The surface our binder covers on ThiS, a bacterial thiamine biosynthesis protein, runs from a pair of arginines across several strands and out along a glycine-rich tail. The binder is an antibody Fv. Every structure and binding effect here is computed, and would need an experiment to confirm it.

Here is the target: MTIQLNGERYEVSESLTVEALLARLEIDGRRVAVELNELVVKKAAYADTVVRDGDAVEVVNFVGGG

And here is the starting design: VH: QVQLVQSGAEMKKPGSSVKVSCKASGGRKSGVQYDWVRQAPGQGLEWMGGIDTIYNETKYAEKFQGRLTITADRATNTAYMELSSLRFEDTAIYYCARIEFGITLSERKTYWGQGTLVTVSS VL: DIVMTQSPLSLPVTPGEPASISCRSNQSLVDEFGDNLLNWYLQRPGQSPQVLIYFASLRAPGVPDRFSGSGSGTDFTLKISRVEAEDVGVYYCMQSYGIPFTFGPGTKVDIK

The predicted pose of the binder on its target:
Amino acid sequence: MTIQLNGERYEVSESLTVEALLARLEIDGRRVAVELNELVVKKAAYADTVVRDGDAVEVVNFVGGG
Amino acid sequence: QVQLVQSGAEMKKPGSSVKVSCKASGGRKSGVQYDWVRQAPGQGLEWMGGIDTIYNETKYAEKFQGRLTITADRATNTAYMELSSLRFEDTAIYYCARIEFGITLSERKTYWGQGTLVTVSS
Amino acid sequence: DIVMTQSPLSLPVTPGEPASISCRSNQSLVDEFGDNLLNWYLQRPGQSPQVLIYFASLRAPGVPDRFSGSGSGTDFTLKISRVEAEDVGVYYCMQSYGIPFTFGPGTKVDIK
């Protein structure tokens, strides 16, 4: 399946959770904010939120704010 | 390349309000933060506050709490500040800064508007 | 509020020579991930500020490698290895550890 990750095409073999996506990207989930289709995914929901074909995901390092 | 364009210079009387816009030409609509920074004539930089488009949270320097309002319109890529109860000491150039966050810290980008001169005089 | 200081406040330079600017905070700027929440900015005469360095030591995109940042905790340094005429302006450090974000007073770099 194909998703948009920070505005770029990203391919994965199957649907996965936000938690699994972050693990695949080798990203510490505590350091980032995640949006799925323009909606914030809270850290507590990473394991229960599924990313599907055609989804738009934003993963950003929001440490330190501005 | 993202450009930030701010609204034009303003001449204001004490006690009035000013609203300054800051429009980004392109760039992401999500995963960004806008900060407002002012500079009085001959002085340094002063952070006033900011808003993020991730959590839609605003932050204000305490000295502006109660008279500064910061908003953003995600659909138009535009941020606003409104400062009320203007005083002579509010005479300054008002800058907006837009921070685009990336996956890593090294991918962070910051863009600045051209500045908006607000002059408060009677 | 977190107080930021800079030294020197005025720094006359000769093109081709190195320059060094100190920034100091009255409390640690290290976050829970070990990042130093200290940025450096340059404001050239008549221009908007521009970011040079994030997180004490990470050069912003497009910034020449003659600019480098170092330090941690409360003490930070910006170095310019070989000053060029275009480097004239006011250099500010800023902390983003605590609200309100606060700038140092600025260091004016000028050709002597």

Numbering is sequential along each chain. Binder residues carry a heavy-chain or light-chain label, and unlabelled residues are the target's.

We begin with heavy-chain R108K and light-chain S96Q. The arginine hydrogen-bonds to the backbone of Asn61 and Val63, the serine to that of Gly64. Weighed against the starting design, the mutant's predicted binding is about equal, so we keep the original. Both new side chains bond to the Gly66 backbone instead, apparently a fair exchange.

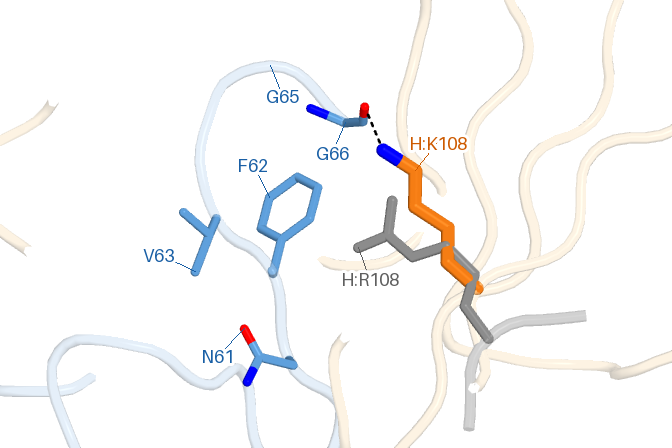
Heavy-chain R108K beside Asn61, Val63 and Gly66, with the old side chain gray, the new one orange and the target blue. Each close-up shows one of several predicted models, with close polar atoms joined by dashes; the text counts only contacts that most of the models share.

Now consider heavy-chain I103M with light-chain F101D. The isoleucine, in CDR-H3, rests on Asn6 and Ile27, while the phenylalanine grazes Gly64. This pair improves predicted binding and becomes the running best. The longer methionine also reaches the hydrophobic Leu5 and Val59, and the aspartate finds no lasting partner. Extra packing may help, but either edit could be responsible.

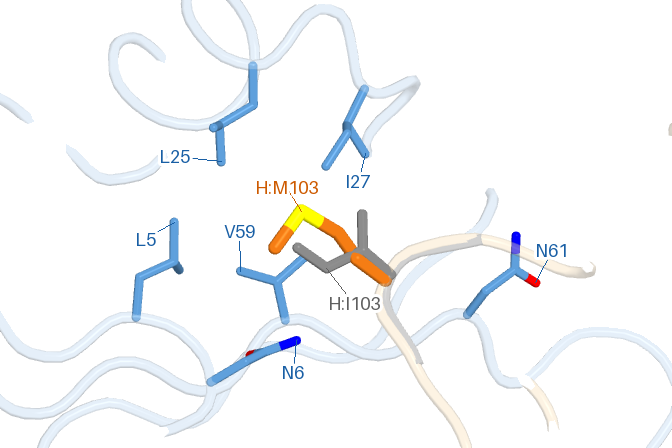
Heavy-chain I103M among Leu5, Asn6, Ile27 and Val59.

Next come heavy-chain Y55F and light-chain F33L. The tyrosine, in CDR-H2, lies on Ala33, Val40 and Phe62; the phenylalanine, in CDR-L1, on Arg30, Arg31 and Val63. Modelled recognition of the target is essentially intact, and the running best stands. Both replacements keep those partners, and the leucine adds a backbone hydrogen bond to Arg31. Similar hydrophobic coverage seems sufficient here.

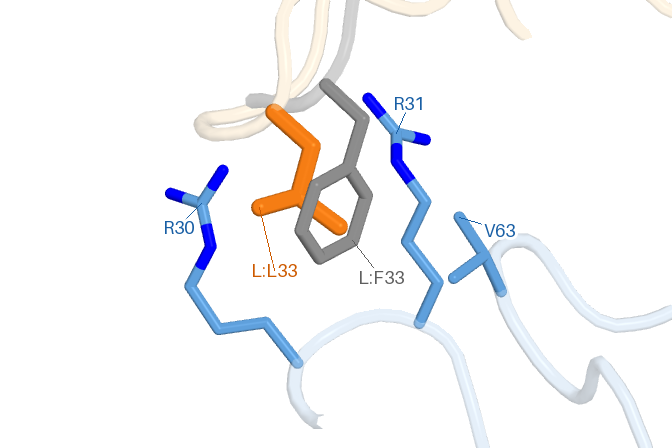
Light-chain F33L beside Arg30, Arg31 and Val63.

Heavy-chain Y55L and R108G remove that same tyrosine and the arginine that bonds to the tail's backbone. The computed verdict is an impaired binder, which we set aside. Leucine no longer reaches Ala33, and glycine holds nothing steadily. Shrinking both side chains probably gives up too much contact.

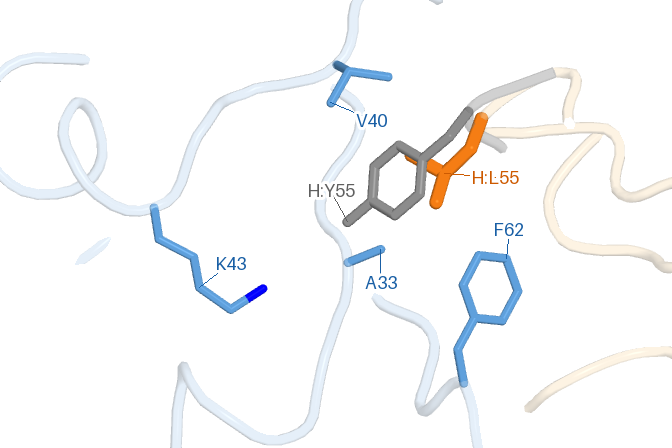
Heavy-chain Y55L near Ala33, Val40 and Phe62.

Heavy-chain M103I undoes the methionine lying on Leu5, Asn6, Ile27 and Val59, while light-chain S96T replaces a serine that now only brushes Gly64 and Gly65. The mutant is predicted to associate about as readily as the running best, which stays. Isoleucine loses Leu5, and threonine bonds to the Gly64 backbone. These may cancel, or neither may matter much.

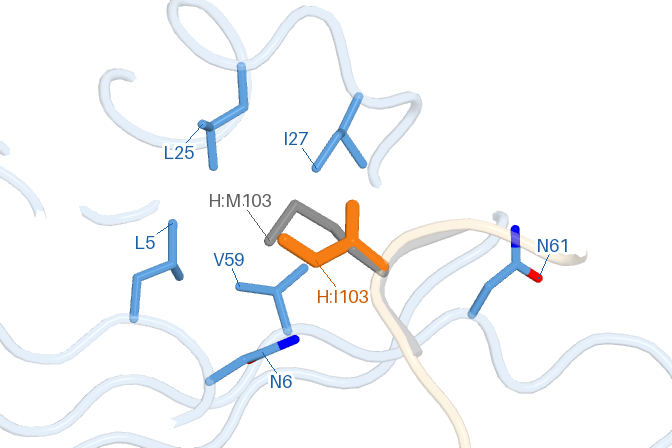
Heavy-chain M103I with Leu5, Asn6, Ile27 and Val59.

Heavy-chain G31M and G102Y replace two glycines. The first, in CDR-H1, hardly meets Val60; the second makes a backbone-to-backbone hydrogen bond with Asn61. Against the running best, predicted binding is judged better, and both edits go forward. The methionine spreads over Ala33, Val34, Glu35, Glu58 and Val60, and the tyrosine keeps the backbone bond. Elsewhere, heavy-chain Tyr55 gains a hydrogen bond to Lys43, and heavy-chain Lys59 engages Gly66. Covering bare strand surface is a plausible reason, though neither edit is tested alone.

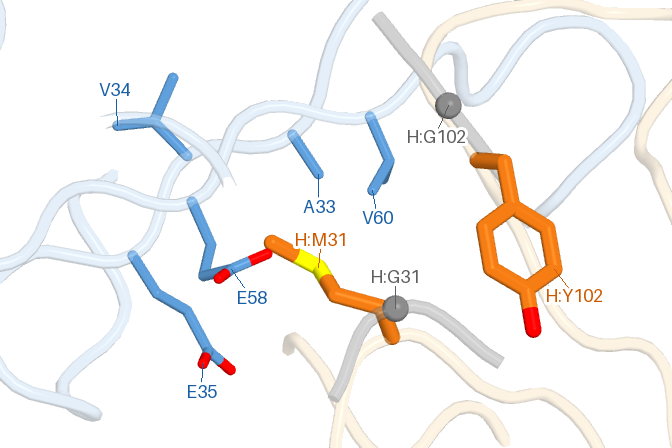
Heavy-chain G31M and G102Y, with Ala33, Val34, Glu35, Glu58 and Val60.

Take heavy-chain R108W with light-chain F33K. The arginine bonds to the backbone of Asn61 and Val63, and the phenylalanine leans on Arg30 and Arg31. This combination impairs predicted binding and is dropped. Tryptophan rests on Asn61 without those bonds, lysine touches only Arg31, and heavy-chain Lys59 loses Gly66. A positive charge beside two arginines is a likely liability.

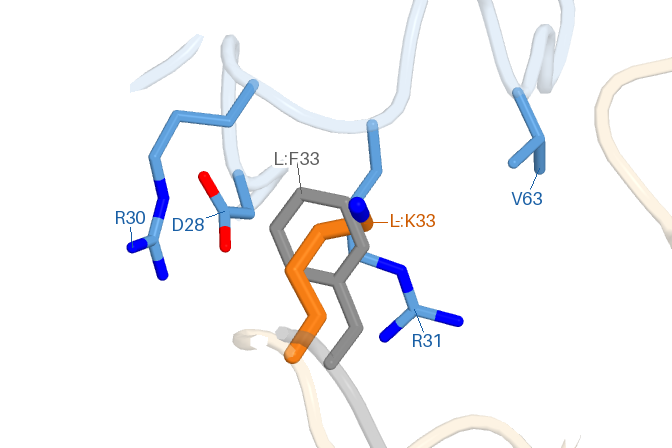
Light-chain F33K near Asp28, Arg30, Arg31 and Val63.

Heavy-chain Y102G and M103I restore two original residues. The tyrosine holds the backbone bond to Asn61, and the methionine now covers Ile27, Val32, Val59 and Val60. Modelled recognition is poorer, so we keep the running best. The backbone bond survives, but isoleucine reaches only Ile27 and Val59, and heavy-chain Arg108 loses its bond to Asn61. Reduced packing could explain this, as could a floppier loop with glycine.

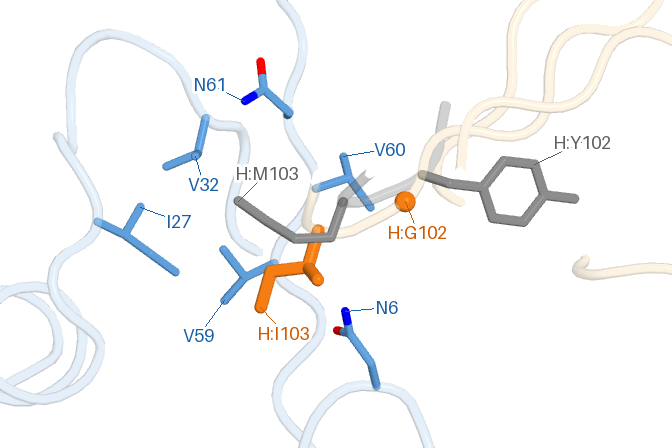
Heavy-chain M103I and Y102G, with Ile27, Val32, Val59, Val60 and Asn61.

Now we combine heavy-chain R28N with light-chain L37M and F55T. The arginine forms a salt bridge with Glu58, the leucine touches Gly64, and the phenylalanine touches Val63. Our computed verdict is a roughly equivalent binder, and nothing is carried forward. Asparagine and threonine have no steady partners, while methionine moves onto Val63. The salt bridge appears dispensable, and methionine may stand in for the missing ring.

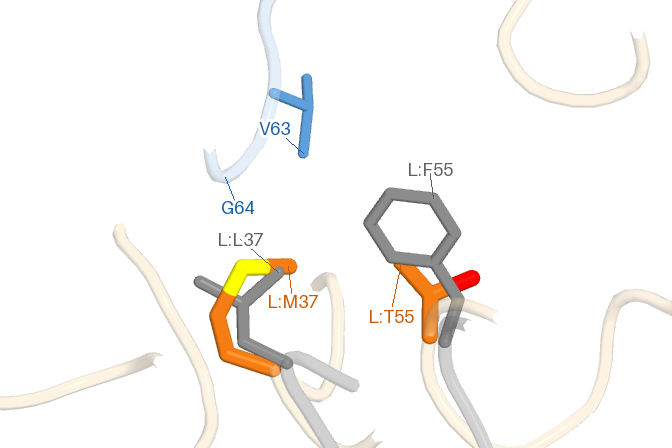
Light-chain L37M and F55T beside Val63 and Gly64.

Heavy-chain I54F, L105I and R108W arrive together. The isoleucine sits on Ala33 and Phe62, the leucine on Asn61, and the arginine bonds to the tail's backbone. This mutant is predicted to associate more readily, and it becomes the running best. Phenylalanine adds Val40, and both other replacements rest on Asn61. Heavy-chain Tyr55 gains Lys42, and heavy-chain Lys59 shifts from Gly66 to Gly65. The ring may cover the hydrophobic patch more fully. Notice that tryptophan is tolerated here, which casts further suspicion on the earlier light-chain F33K.

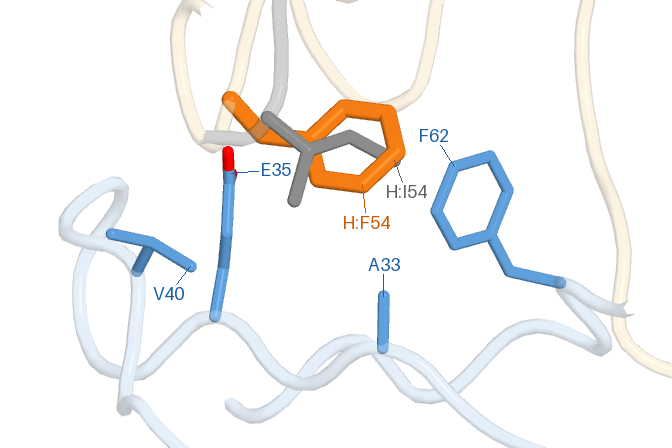
Heavy-chain I54F over Ala33, Val40 and Phe62.

Consider heavy-chain S30D and Y55F. The serine just reaches Glu35, and the tyrosine covers Ala33, Val40, Lys42 and Phe62 while hydrogen-bonding to Lys43. Compared with the running best, predicted binding is judged far worse, and we discard the pair. Aspartate presses a negative charge against Glu35, phenylalanine retains only Val40 and Phe62, and several contacts with Gly65 disappear. Repulsion is a likely cause. The hydroxyl may matter too, since heavy-chain Y55F was tolerated before the Lys43 bond formed.

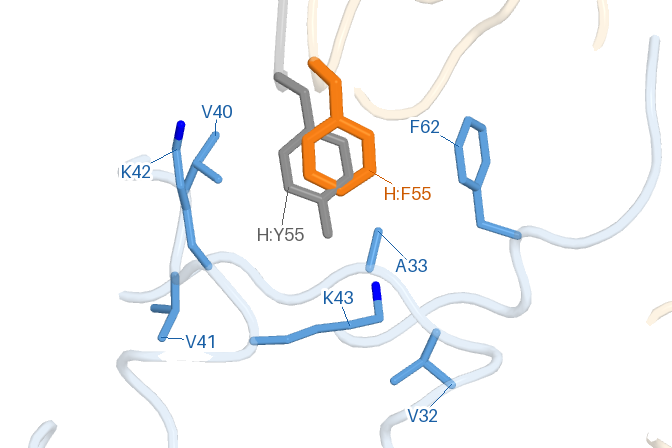
Heavy-chain Y55F with Ala33, Val40, Lys42, Lys43 and Phe62.

Light-chain E32W and L37I both fall in CDR-L1. The glutamate makes a salt bridge with Arg30, and the leucine skims Val63 and Gly64. Together they severely impair predicted binding, so neither is kept. Tryptophan lies against Arg30 but cannot balance its charge, and isoleucine touches Gly64. Light-chain Tyr97 also loses its backbone bond to Gly65. The missing salt bridge is the likelier culprit.

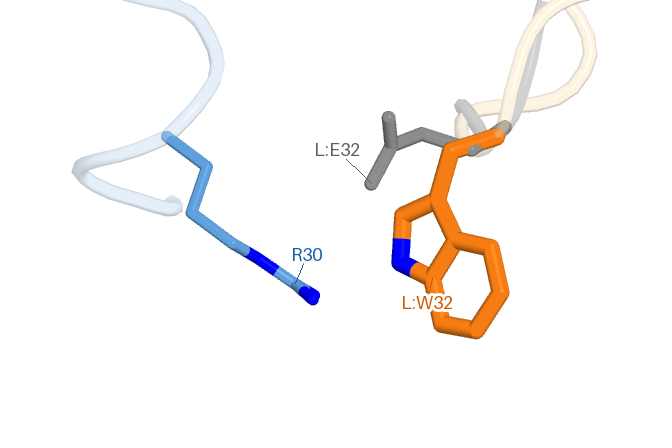
Light-chain E32W beside Arg30.

With heavy-chain F54I and I105P, we replace the ring on Ala33, Val40 and Phe62 and the isoleucine on Asn61. Modelled recognition is poorer, and the running best remains. The restored isoleucine misses Val40, proline still touches Asn61, and heavy-chain Lys59 lets go of Gly65. That fits a role for the ring, although proline could also strain CDR-H3.

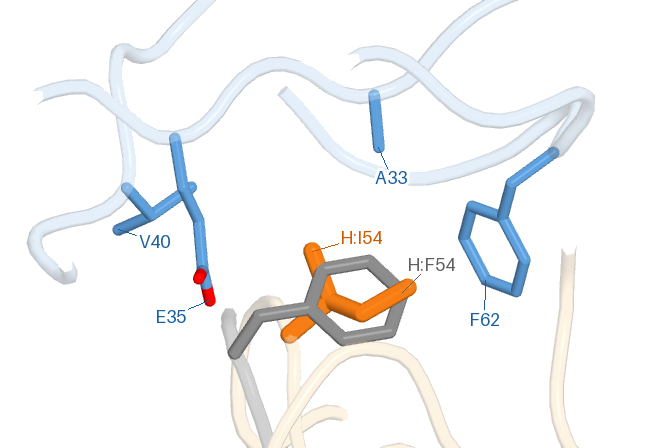
Heavy-chain F54I near Ala33, Val40 and Phe62.

Heavy-chain F54M with light-chain F33L and F55I exchanges three phenylalanines. The first covers Ala33, Val40 and Phe62; the second Asp28, Arg30, Arg31 and Val63; the third Val63. The computed verdict is a weaker binder, which we leave behind. Methionine misses Val40, leucine keeps only the arginines, and isoleucine scarcely meets Val63. Both light-chain positions have tolerated smaller residues before, so the heavy-chain edit or the accumulated losses may be responsible.

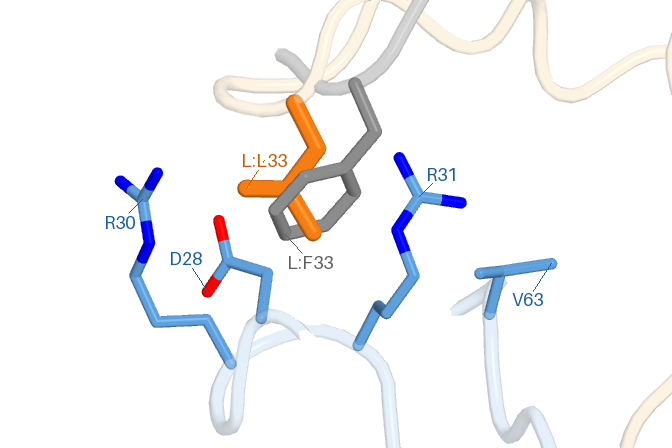
Light-chain F33L with Asp28, Arg30, Arg31 and Val63.

Heavy-chain F54I, Y102G and I105R alter the ring on the hydrophobic patch, the tyrosine backbone-bonded to Asn61, and the isoleucine resting on Asn61. The mutant is predicted to associate far less readily than the running best, and is not kept. Val40 again loses the ring's contact, glycine preserves the backbone bond, and arginine brings a positive charge close to Arg31. Repulsion probably compounds the lost packing.

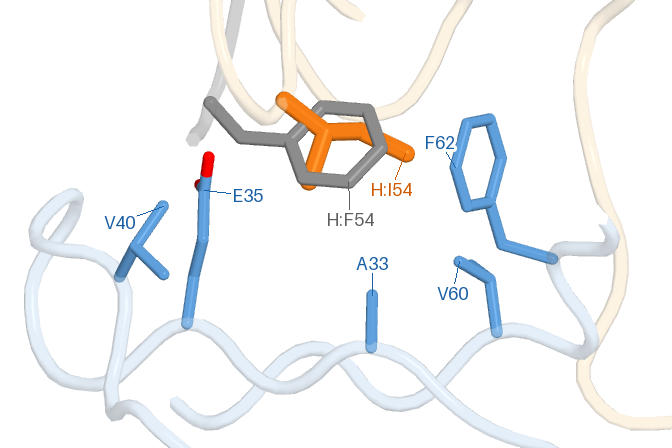
Heavy-chain F54I with Ala33, Glu35, Val40, Val60 and Phe62.

The overall best, then, carries heavy-chain G31M, I54F, G102Y, I103M, L105I and R108W, plus light-chain F101D. It is predicted to bind far better than the start, with a confidently modelled interface.

Here is its sequence: VH: QVQLVQSGAEMKKPGSSVKVSCKASGGRKSMVQYDWVRQAPGQGLEWMGGIDTFYNETKYAEKFQGRLTITADRATNTAYMELSSLRFEDTAIYYCARIEFYMTISEWKTYWGQGTLVTVSS VL: DIVMTQSPLSLPVTPGEPASISCRSNQSLVDEFGDNLLNWYLQRPGQSPQVLIYFASLRAPGVPDRFSGSGSGTDFTLKISRVEAEDVGVYYCMQSYGIPDTFGPGTKVDIK

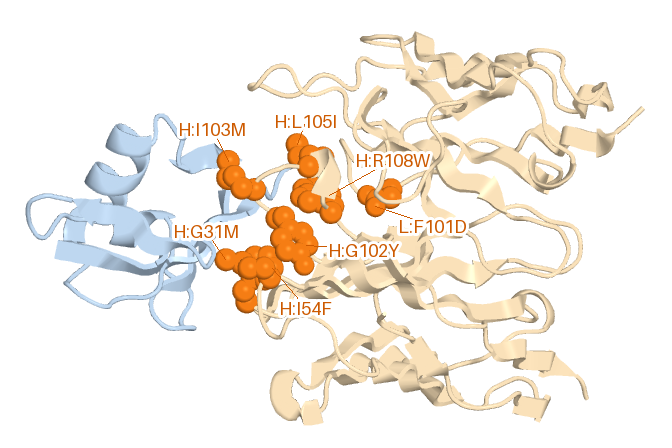
The whole final complex, target pale blue and binder pale orange, with side chains that differ from the start as orange spheres.

So what does this target want? Remembering that the edits came in groups, the predictions favor broad hydrophobic coverage. That means heavy-chain Phe54 and Tyr55 over Ala33, Val40 and Phe62, with the tyrosine also bonding to Lys43. It means long, flexible heavy-chain Met31 across the strands and heavy-chain Met103 against Ile27 and the neighboring valines. Along the tail, they favor backbone hydrogen bonds, from heavy-chain Tyr102 to Asn61 and from heavy-chain Lys59 and light-chain Tyr97 to Gly65, with a substantial side chain at heavy-chain position 108.

They also favor complementary charge: light-chain Glu32 and Asp35 facing Arg30 and Arg31, and heavy-chain Arg74 facing Glu35. What they discourage is an acid at heavy-chain position 30, a positive charge at light-chain position 33 or heavy-chain position 105, and giving up either the salt bridge to Arg30 or the ring at heavy-chain position 54.